# Editing an antibody Fv against ribosomal protein bL12

The target was the large ribosomal subunit protein bL12 from Caulobacter vibrioides. The binder, an antibody Fv, was modelled against a short loop and its flanking helices.

Target sequence: MSKLEKLVEELSTLSVLEAAELSKLLEEKWGVSAAAPVAVAAAGGAAAAPAEAAEEQTEFTVVLVDGGDKKINVIKEVRGVRPDLGLKEAKDLVEGAPQNVVENVSKQQAEEISKKLTEAGAKIQIK

Starting Fv: VH: QVQLQESGPGLVKPSQTLSLTCSFSGFSLSSEDFGAGWIRQPSGKGLEWLAHIYAGDRIVYNPSLKSRLTISKDTSKNQVSLKITSVTAADTAVYFCAHVDVDIHAFDYWGQGTLVTVSS VL: DIQMTQSTSSLSASVGDRVTITCRASQSIEGELNWYQQKPGKAVKLLIYYASSLHSGVPSRFSGSGSGTDYTLTISSLQQEDFATYFCQQDYRFPLTFGQGTKLEIK

A model of the two together, with the target as the first chain:
């Protein structure tokens, strides 16, 4: 068993909290923190995928491309996702497609919202 | 049950900033269906909507007051706050916070209100 | 902005009366209309949402109706605890706006 394989086994016993603390201790021991790459290089667990994690998009925009044939259903779902819109604003958003429905949401939120709107009859793009 | 209580300064001098806090119980500000608003009522007059804040920090202000209003939330304290800058006597009112039901789009639970007087 | 007008500022009635309070919007609000009850020293209460839907815990003597620009709140048999000020409010578009209120007083 190689030195690296042993380290993987030992590091795999850490909780998420312990891995975060180890990452911080290593950062301190090896020198200066770099603000931009800290999230990429800091997590020992993310070390297996730190470049992928650093390049991975974390904030998404759900775009309503077209409201489809059943706009009433899409408007209802838009109001559920955007409770800050009155009925008129939600109608204007759907009728004015393409429009952003939400911005700066997680991948999971974007996929859930896209599913709801697509099931209501809309064409959606996540970017 | 959702309960709300306003807290405010009582008296504020003209040109100063009015700061209000609303404490929630029976509902978490971390909820994905969270909504809250501020409404005021000058003595003997009608209700004026000021601002809403929702989950994800979505905010809507009354455009007539937008330049002077700031609404925020503190999920660790389960509180919503409102600031009104550059106050005048016209800002004297009872200030209410209210929970917003995001499914029915109404103010379903209100606090008892707190009087704020702007006076020299 | 959408103006909400309650043309009657004060109404006198007796216990047992049927009372109707009206609210007019300056443009169609497509049923996006709420009714609230306010008593001095008490928290405001939601009565009706979506023009006609009764909020949880509100007595069945309260009802709402209307469409377009014209809406009504009806109390079918007035009770002692119903003497209060009633406000309509639109949620059709921002800014949210309220009627001036109708005060229901003992005759």
């Amino acid at each position: 068993m190689s030195k690296l394989e042993k380290l993987v086994e030992e590091l795999s016993t850490l909780s998420v909290l312990e891995a975060a603390e180890l990452s911080k201790l290593l950062e301190e021991k090896w020198g200066v923190s770099a603000a931009a790459p800290v999230a990429v290089a800091a997590a020992g667990g993310a070390a297996a995928a730190p470049a992928e994690a650093a390049e991975e998009q974390t904030e998404f925009t759900v775009v309503l491309v077209d409201g489809g044939d059943k706009k009433i259903n899409v408007i209802k779902e838009v109001r559920g996702v955007r409770p800050d819109l009155g009925l008129k604003e939600a109608k204007d958003l759907v009728e004015g497609a393409p429009q952003n429905v939400v911005e700066n949401v997680s991948k999971q939120q974007a996929e859930e919202i896209s599913k709801k709107l697509t099931e209501a009859g809309a064409k959606i793009q996540i970017k | 049950q959702v309960q709300l209580q306003e807290s405010g300064p009582g008296l504020v001098k003209p040109s100063q900033t009015l700061s209000l806090t609303c404490s929630f119980s029976g509902f978490s500000l971390s909820s994905e269906d969270f909504g809250a608003g501020w409404i005021r009522q000058p003595s003997g007059k009608g209700l004026e909507w000021l601002a809403h804040i929702y989950a994800g920090d979505r905010i809507v202000y009354n455009p007539s007051l937008k330049s002077r209003l700031t609404i925020s939330k503190d999920t660790s304290k389960n509180q919503v706050s409102l600031k009104i800058t550059s106050v005048t006597a016209a800002d004297t009112a009872v200030y209410f916070c209210a929970h917003v039901d995001v499914d029915i789009h109404a103010f379903d639970y209100w606090g008892q209100g707190t009087l704020v007087t702007v006076s020299s | 902005d959408i103006q909400m007008t309650q043309s009657t500022s004060s109404l006198s009635a007796s216990v047992g009366d049927r009372v109707t309070i009206t609210c007019r919007a300056s443009q169609s609000i497509e049923g996006e209309l709420n009714w609230y009850q306010q008593k001095p020293g008490k928290a405001v209460k939601l009565l009706i949402y979506y023009a006609s839907s009764l909020h949880s815990g509100v007595p069945s003597r309260f009802s709402g109706s209307g469409s377009g620009t014209d809406y009504t709140l009806t109390i079918s048999s007035l009770q002692q605890e119903d003497f209060a000020t009633y406000f309509c409010q639109q949620d059709y578009r921002f800014p949210l706006t309220f009627g001036q209120g109708t005060k229901l007083e003992i005759k």

The loop ran from R82 to G86, with R79 in the preceding helix and L87, K88, E89 and K91 in the following one. Binder residues are marked HC (heavy chain) or LC (light chain) and numbered sequentially along each chain; unmarked residues are the target's. All structures and binding outcomes were predictions, with no experimental measurements behind them. Each mutant was built on and compared with the baseline, the best design up to that point.

## 1. HC Y54H, HC H105Y, LC Y92Q

In predicted binding, these edits made the Fv far inferior to the starting design. Originally, HC Y54 lay against P83 and D84, HC H105 against R79, and LC Y92 against L87 and K88. The mutant could not be placed reliably, so its contacts offered no explanation.

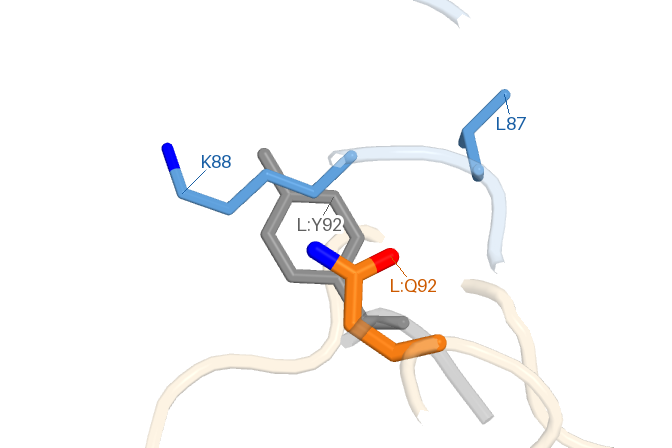
LC Y92Q beside L87 and K88, with the old side chain gray, the new one orange and target residues blue. Here and below, any dashes link polar atoms that lie close in one sampled model; a bond that most other predictions lack is treated as absent in the text.

## 2. HC Y54F, HC V102I

Once these edits were made, the Fv was predicted to bind far better, and it became the baseline. HC F54 gave up the tyrosine's hydrogen bond to the P83 backbone but still covered P83 and D84. HC I102 met P83 as valine had. A more hydrophobic surface around the proline plausibly helped, though neither edit was tested alone.

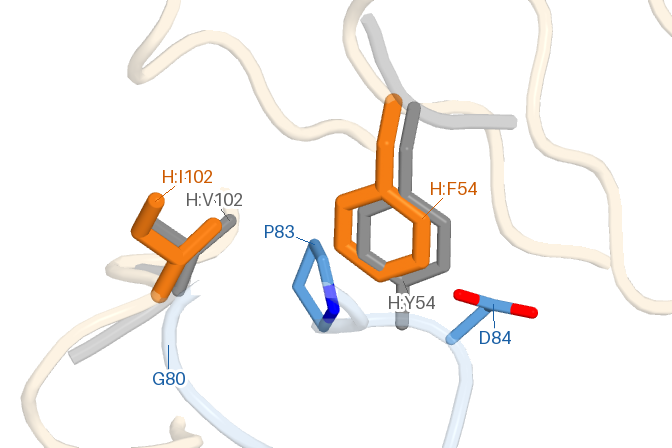
HC Y54F and HC V102I near G80, P83 and D84.

## 3. HC H105R, LC F94Y

With this pair, the modelled Fv gripped the target about as well, and the baseline stayed. HC R105 added hydrogen bonds to the backbone of R79, P83 and L85, as did LC Y94 to that of D84. Placing a positive charge beside R79 and losing the salt bridge from LC D91 to R79 may have offset these gains.

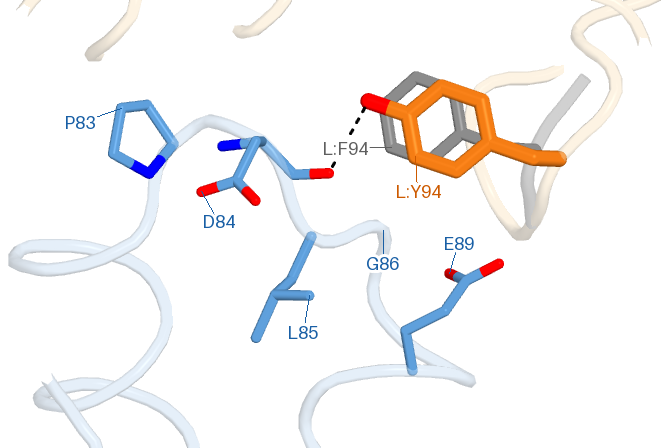
LC F94Y with P83 through G86 and E89.

## 4. LC R93S, LC F94Y

With these edits applied, predicted binding was enhanced, and both were kept. LC S93 touched K88 as arginine had, but without a positive charge beside that lysine. LC Y94 again bonded to the D84 backbone while resting on D84 and L85. Either change could have contributed.

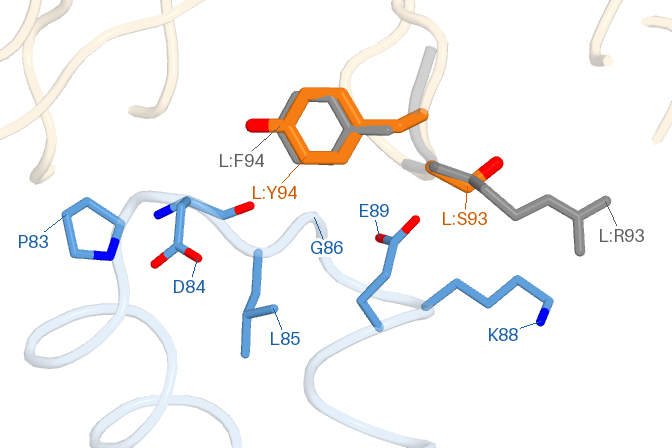
LC R93S and LC F94Y near D84, L85, K88 and E89.

## 5. HC F54W, HC I102M

These edits were expected to weaken binding and were dropped. Both new residues still reached P83, but LC D91 lost its salt bridge to R79 and LC Y94 its bond to D84. The bulkier ring and longer chain may have nudged the light chain out of position.

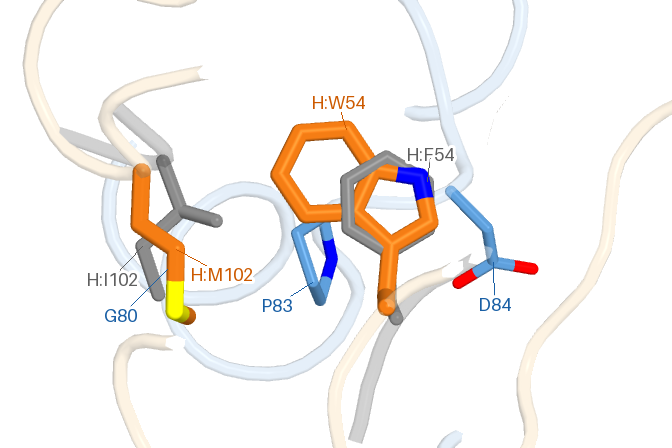
HC F54W and HC I102M near G80, P83 and D84.

## 6. HC H105W, LC S93D

For computed binding, this pair left the Fv inferior to the baseline. HC W105 reached P83 as well as R79, while HC I102 lost P83 and HC F54 lost D84, suggesting crowding. LC D93 also brought a negative charge close to E89.

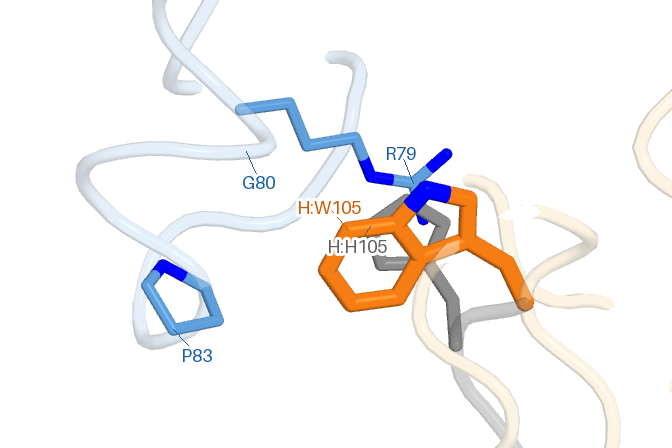
HC H105W beside R79, G80 and P83.

## 7. HC H105Q, LC Y94S

When these edits were made, the Fv was predicted to bind worse. HC Q105 still lay against R79. LC S94 retained the main-chain bond to E89 but lost the tyrosine's contacts with D84 and L85, making the missing ring the likelier cause.

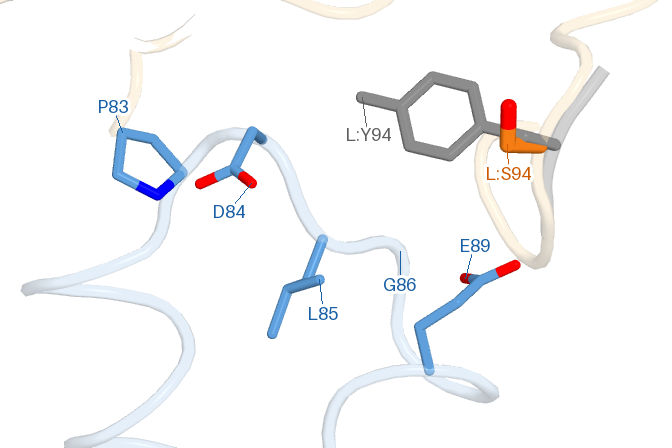
LC Y94S with P83 through G86 and E89.

## 8. HC H105R, LC D91H

With these edits, the Fv gripped the target better in the model and became the baseline. HC R105 hydrogen-bonded to the backbone of R79, R82, P83 and L85. LC H91 only grazed the target, giving up the salt bridge to R79, and LC Y94 lost its bond to D84. Arginine suits the exposed carbonyls at a helix end, although its share of the gain was not isolated.

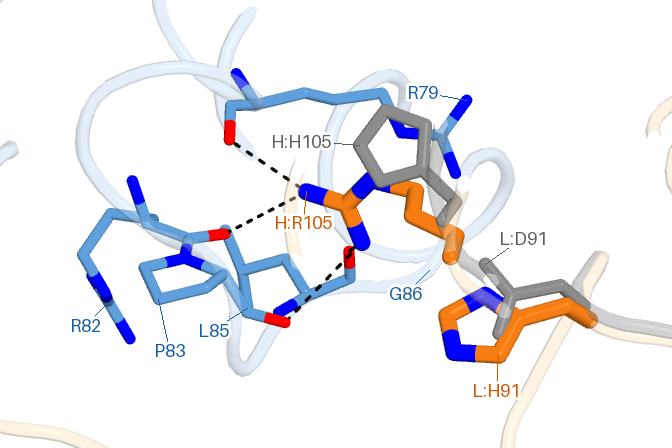
HC H105R and LC D91H near R79, R82, P83, L85 and G86.

## 9. HC G35A, HC D101N, HC F107M

With these edits in place, predicted binding was slightly enhanced, and all were carried forward. None of the positions contacted the target consistently, before or after, so the effect was probably indirect. LC Y94 regained its D84 bond and leaned on E89, while HC R105 lost its bond to R82.

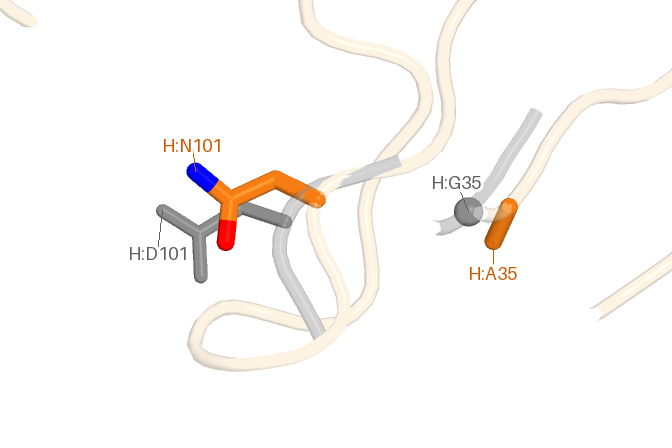
HC G35A and HC D101N, with no target residue close enough to draw.

## 10. HC R105V, LC Y92W

This pair was expected to weaken binding greatly. HC V105 hardly reached R79, and its side chain could not replace arginine's hydrogen bonds. LC W92 kept the main-chain bonds to L87 and K88 and also touched K91, but LC Y94 lost its bonds to D84 and E89. Either edit may have loosened the hold on the loop.

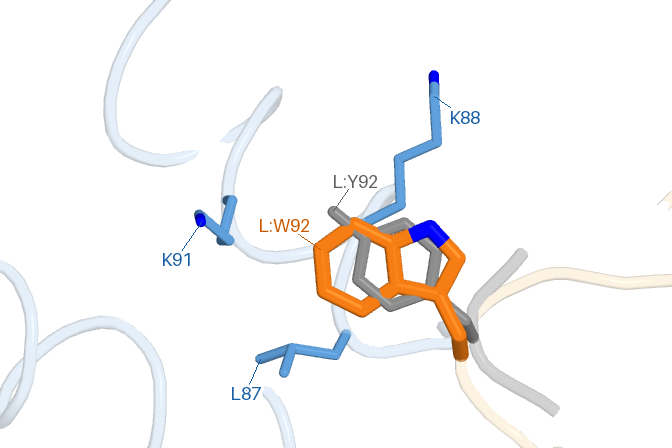
LC Y92W beside L87, K88 and K91.

## 11. LC S93Y, LC Y94R

In predicted binding, this mutant was slightly inferior to the baseline. LC Y93 touched E89 as well as K88. LC R94 formed a salt bridge with E89 but abandoned D84 and L85, and the new charge pair apparently did not quite repay that loss.

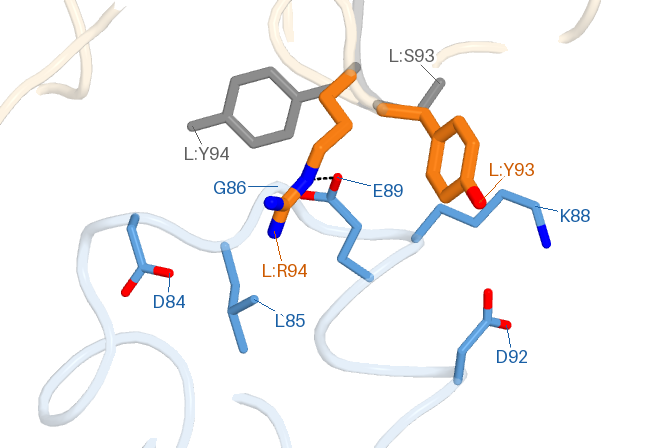
LC S93Y and LC Y94R near D84, L85, K88 and E89.

## 12. HC I102T, LC S93E

After these edits, the Fv was computed to bind about equally well, and the baseline stayed. HC T102 kept contact with P83, perhaps because threonine branches like isoleucine, and LC E93 lay against K88 without forming a salt bridge. HC R58 switched its salt bridge from D84 to E103.

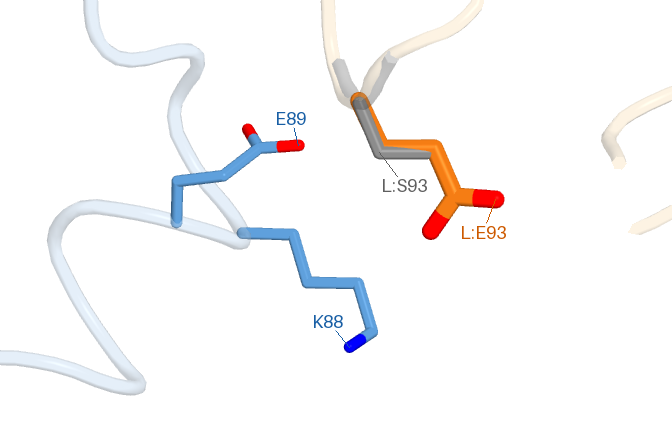
LC S93E beside K88 and E89.

## 13. HC D33E, HC I59K

With this pair, the predicted grip was about the same, and neither edit was kept. Neither position had a lasting target contact in either form. New contacts between HC D74 and M1 brought no evident benefit.

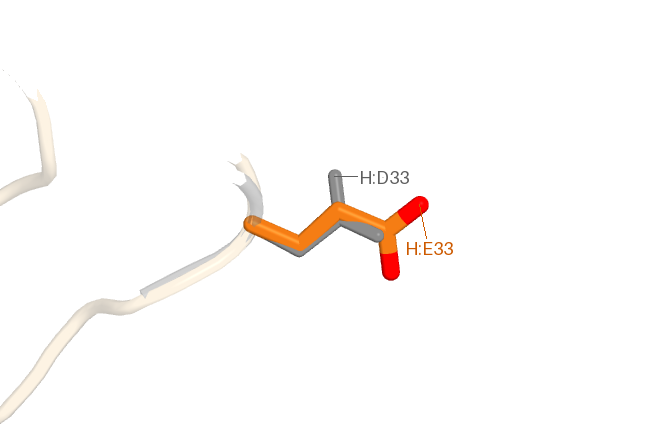
HC D33E, with the old binder laid onto the new pose and no target residue close enough to draw.

## 14. HC R58Y, HC R105L

With these edits applied, predicted binding was greatly reduced. HC R58 had formed a salt bridge with D84, and HC R105 had bonded to the target's backbone. Losing those interactions was a plausible cause, but there was no reliable model of the complex to confirm it.

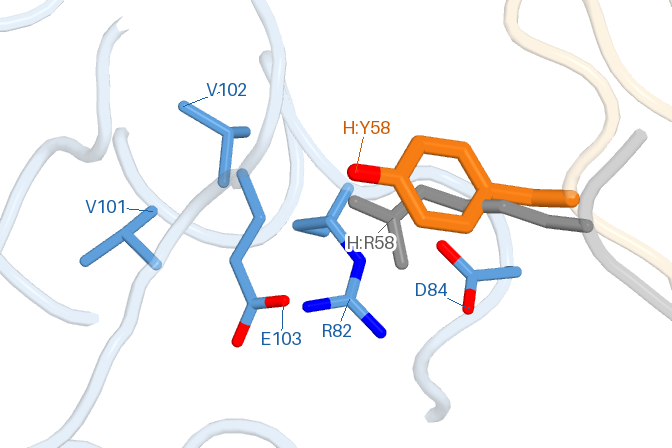
HC R58Y near R82, D84 and V101 through E103.

## 15. HC R105H, LC S93E

These edits were expected to leave binding roughly as it was, and were not adopted. HC H105 lost arginine's backbone bonds but stayed against R79, and LC E93 still touched K88. LC H91 gained a hydrogen bond to R79, which may have compensated. Arginine therefore seemed dispensable in this setting.

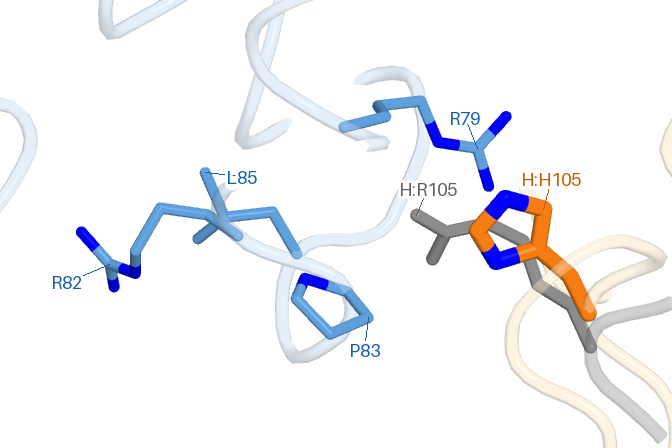
HC R105H beside R79, R82, P83 and L85.

## 16. HC F54Y, LC E32W

In modelled binding, this pair made the Fv far inferior to the baseline. HC Y54 covered P83 and D84 without recovering its original hydrogen bond. LC W32 touched R79 and L87 but forfeited the salt bridge to R79. The lost charge pair and a possibly unsatisfied hydroxyl could both have mattered.

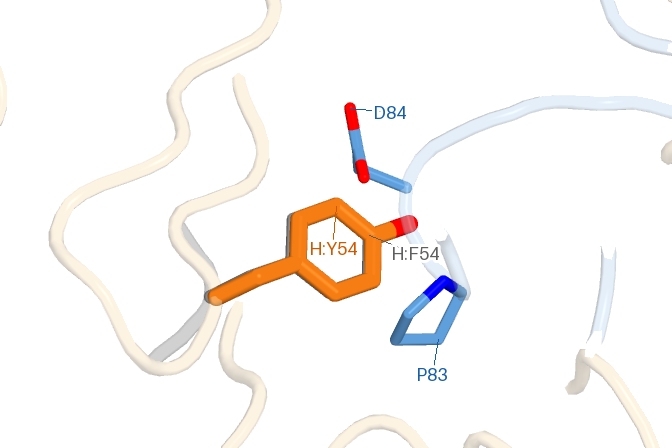
HC F54Y beside P83 and D84.

## The final design

Mutant 9 was the best overall, predicted to bind far better than the start, with a confidently modelled interface. It carried HC edits G35A, Y54F, D101N, V102I, H105R and F107M, and LC edits D91H, R93S and F94Y.

Final Fv: VH: QVQLQESGPGLVKPSQTLSLTCSFSGFSLSSEDFAAGWIRQPSGKGLEWLAHIFAGDRIVYNPSLKSRLTISKDTSKNQVSLKITSVTAADTAVYFCAHVNIDIRAMDYWGQGTLVTVSS VL: DIQMTQSTSSLSASVGDRVTITCRASQSIEGELNWYQQKPGKAVKLLIYYASSLHSGVPSRFSGSGSGTDYTLTISSLQQEDFATYFCQQHYSYPLTFGQGTKLEIK

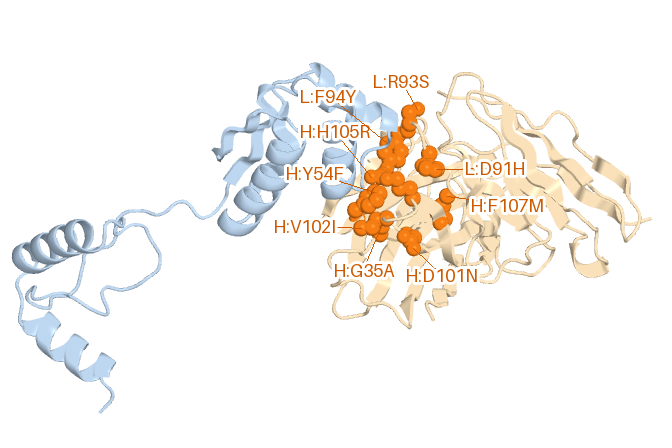
The final complex, with the target pale blue, the binder pale orange and side chains that differ from the start as orange spheres.

## What the target wanted

The predictions favored moderately sized hydrophobic residues around P83, namely HC F54 and HC I102, and tyrosine at LC 94 to cover D84 and L85 and bond to the backbone. LC Y92 held L87 and K88 through packing and main-chain bonds, with a small, neutral serine beside it at LC 93. HC 105 was best served by arginine or histidine alongside LC H91. Complementary charges framed the site: LC E32 with R79, LC E30 with K91, and HC R58 with D84.

Because edits always came in groups, the warnings remained inferences. The predictions argued against extra bulk around P83, aliphatic residues at HC 105, removing the ring at LC 94, and trading the charge at LC 32 or HC 58 for an aromatic side chain.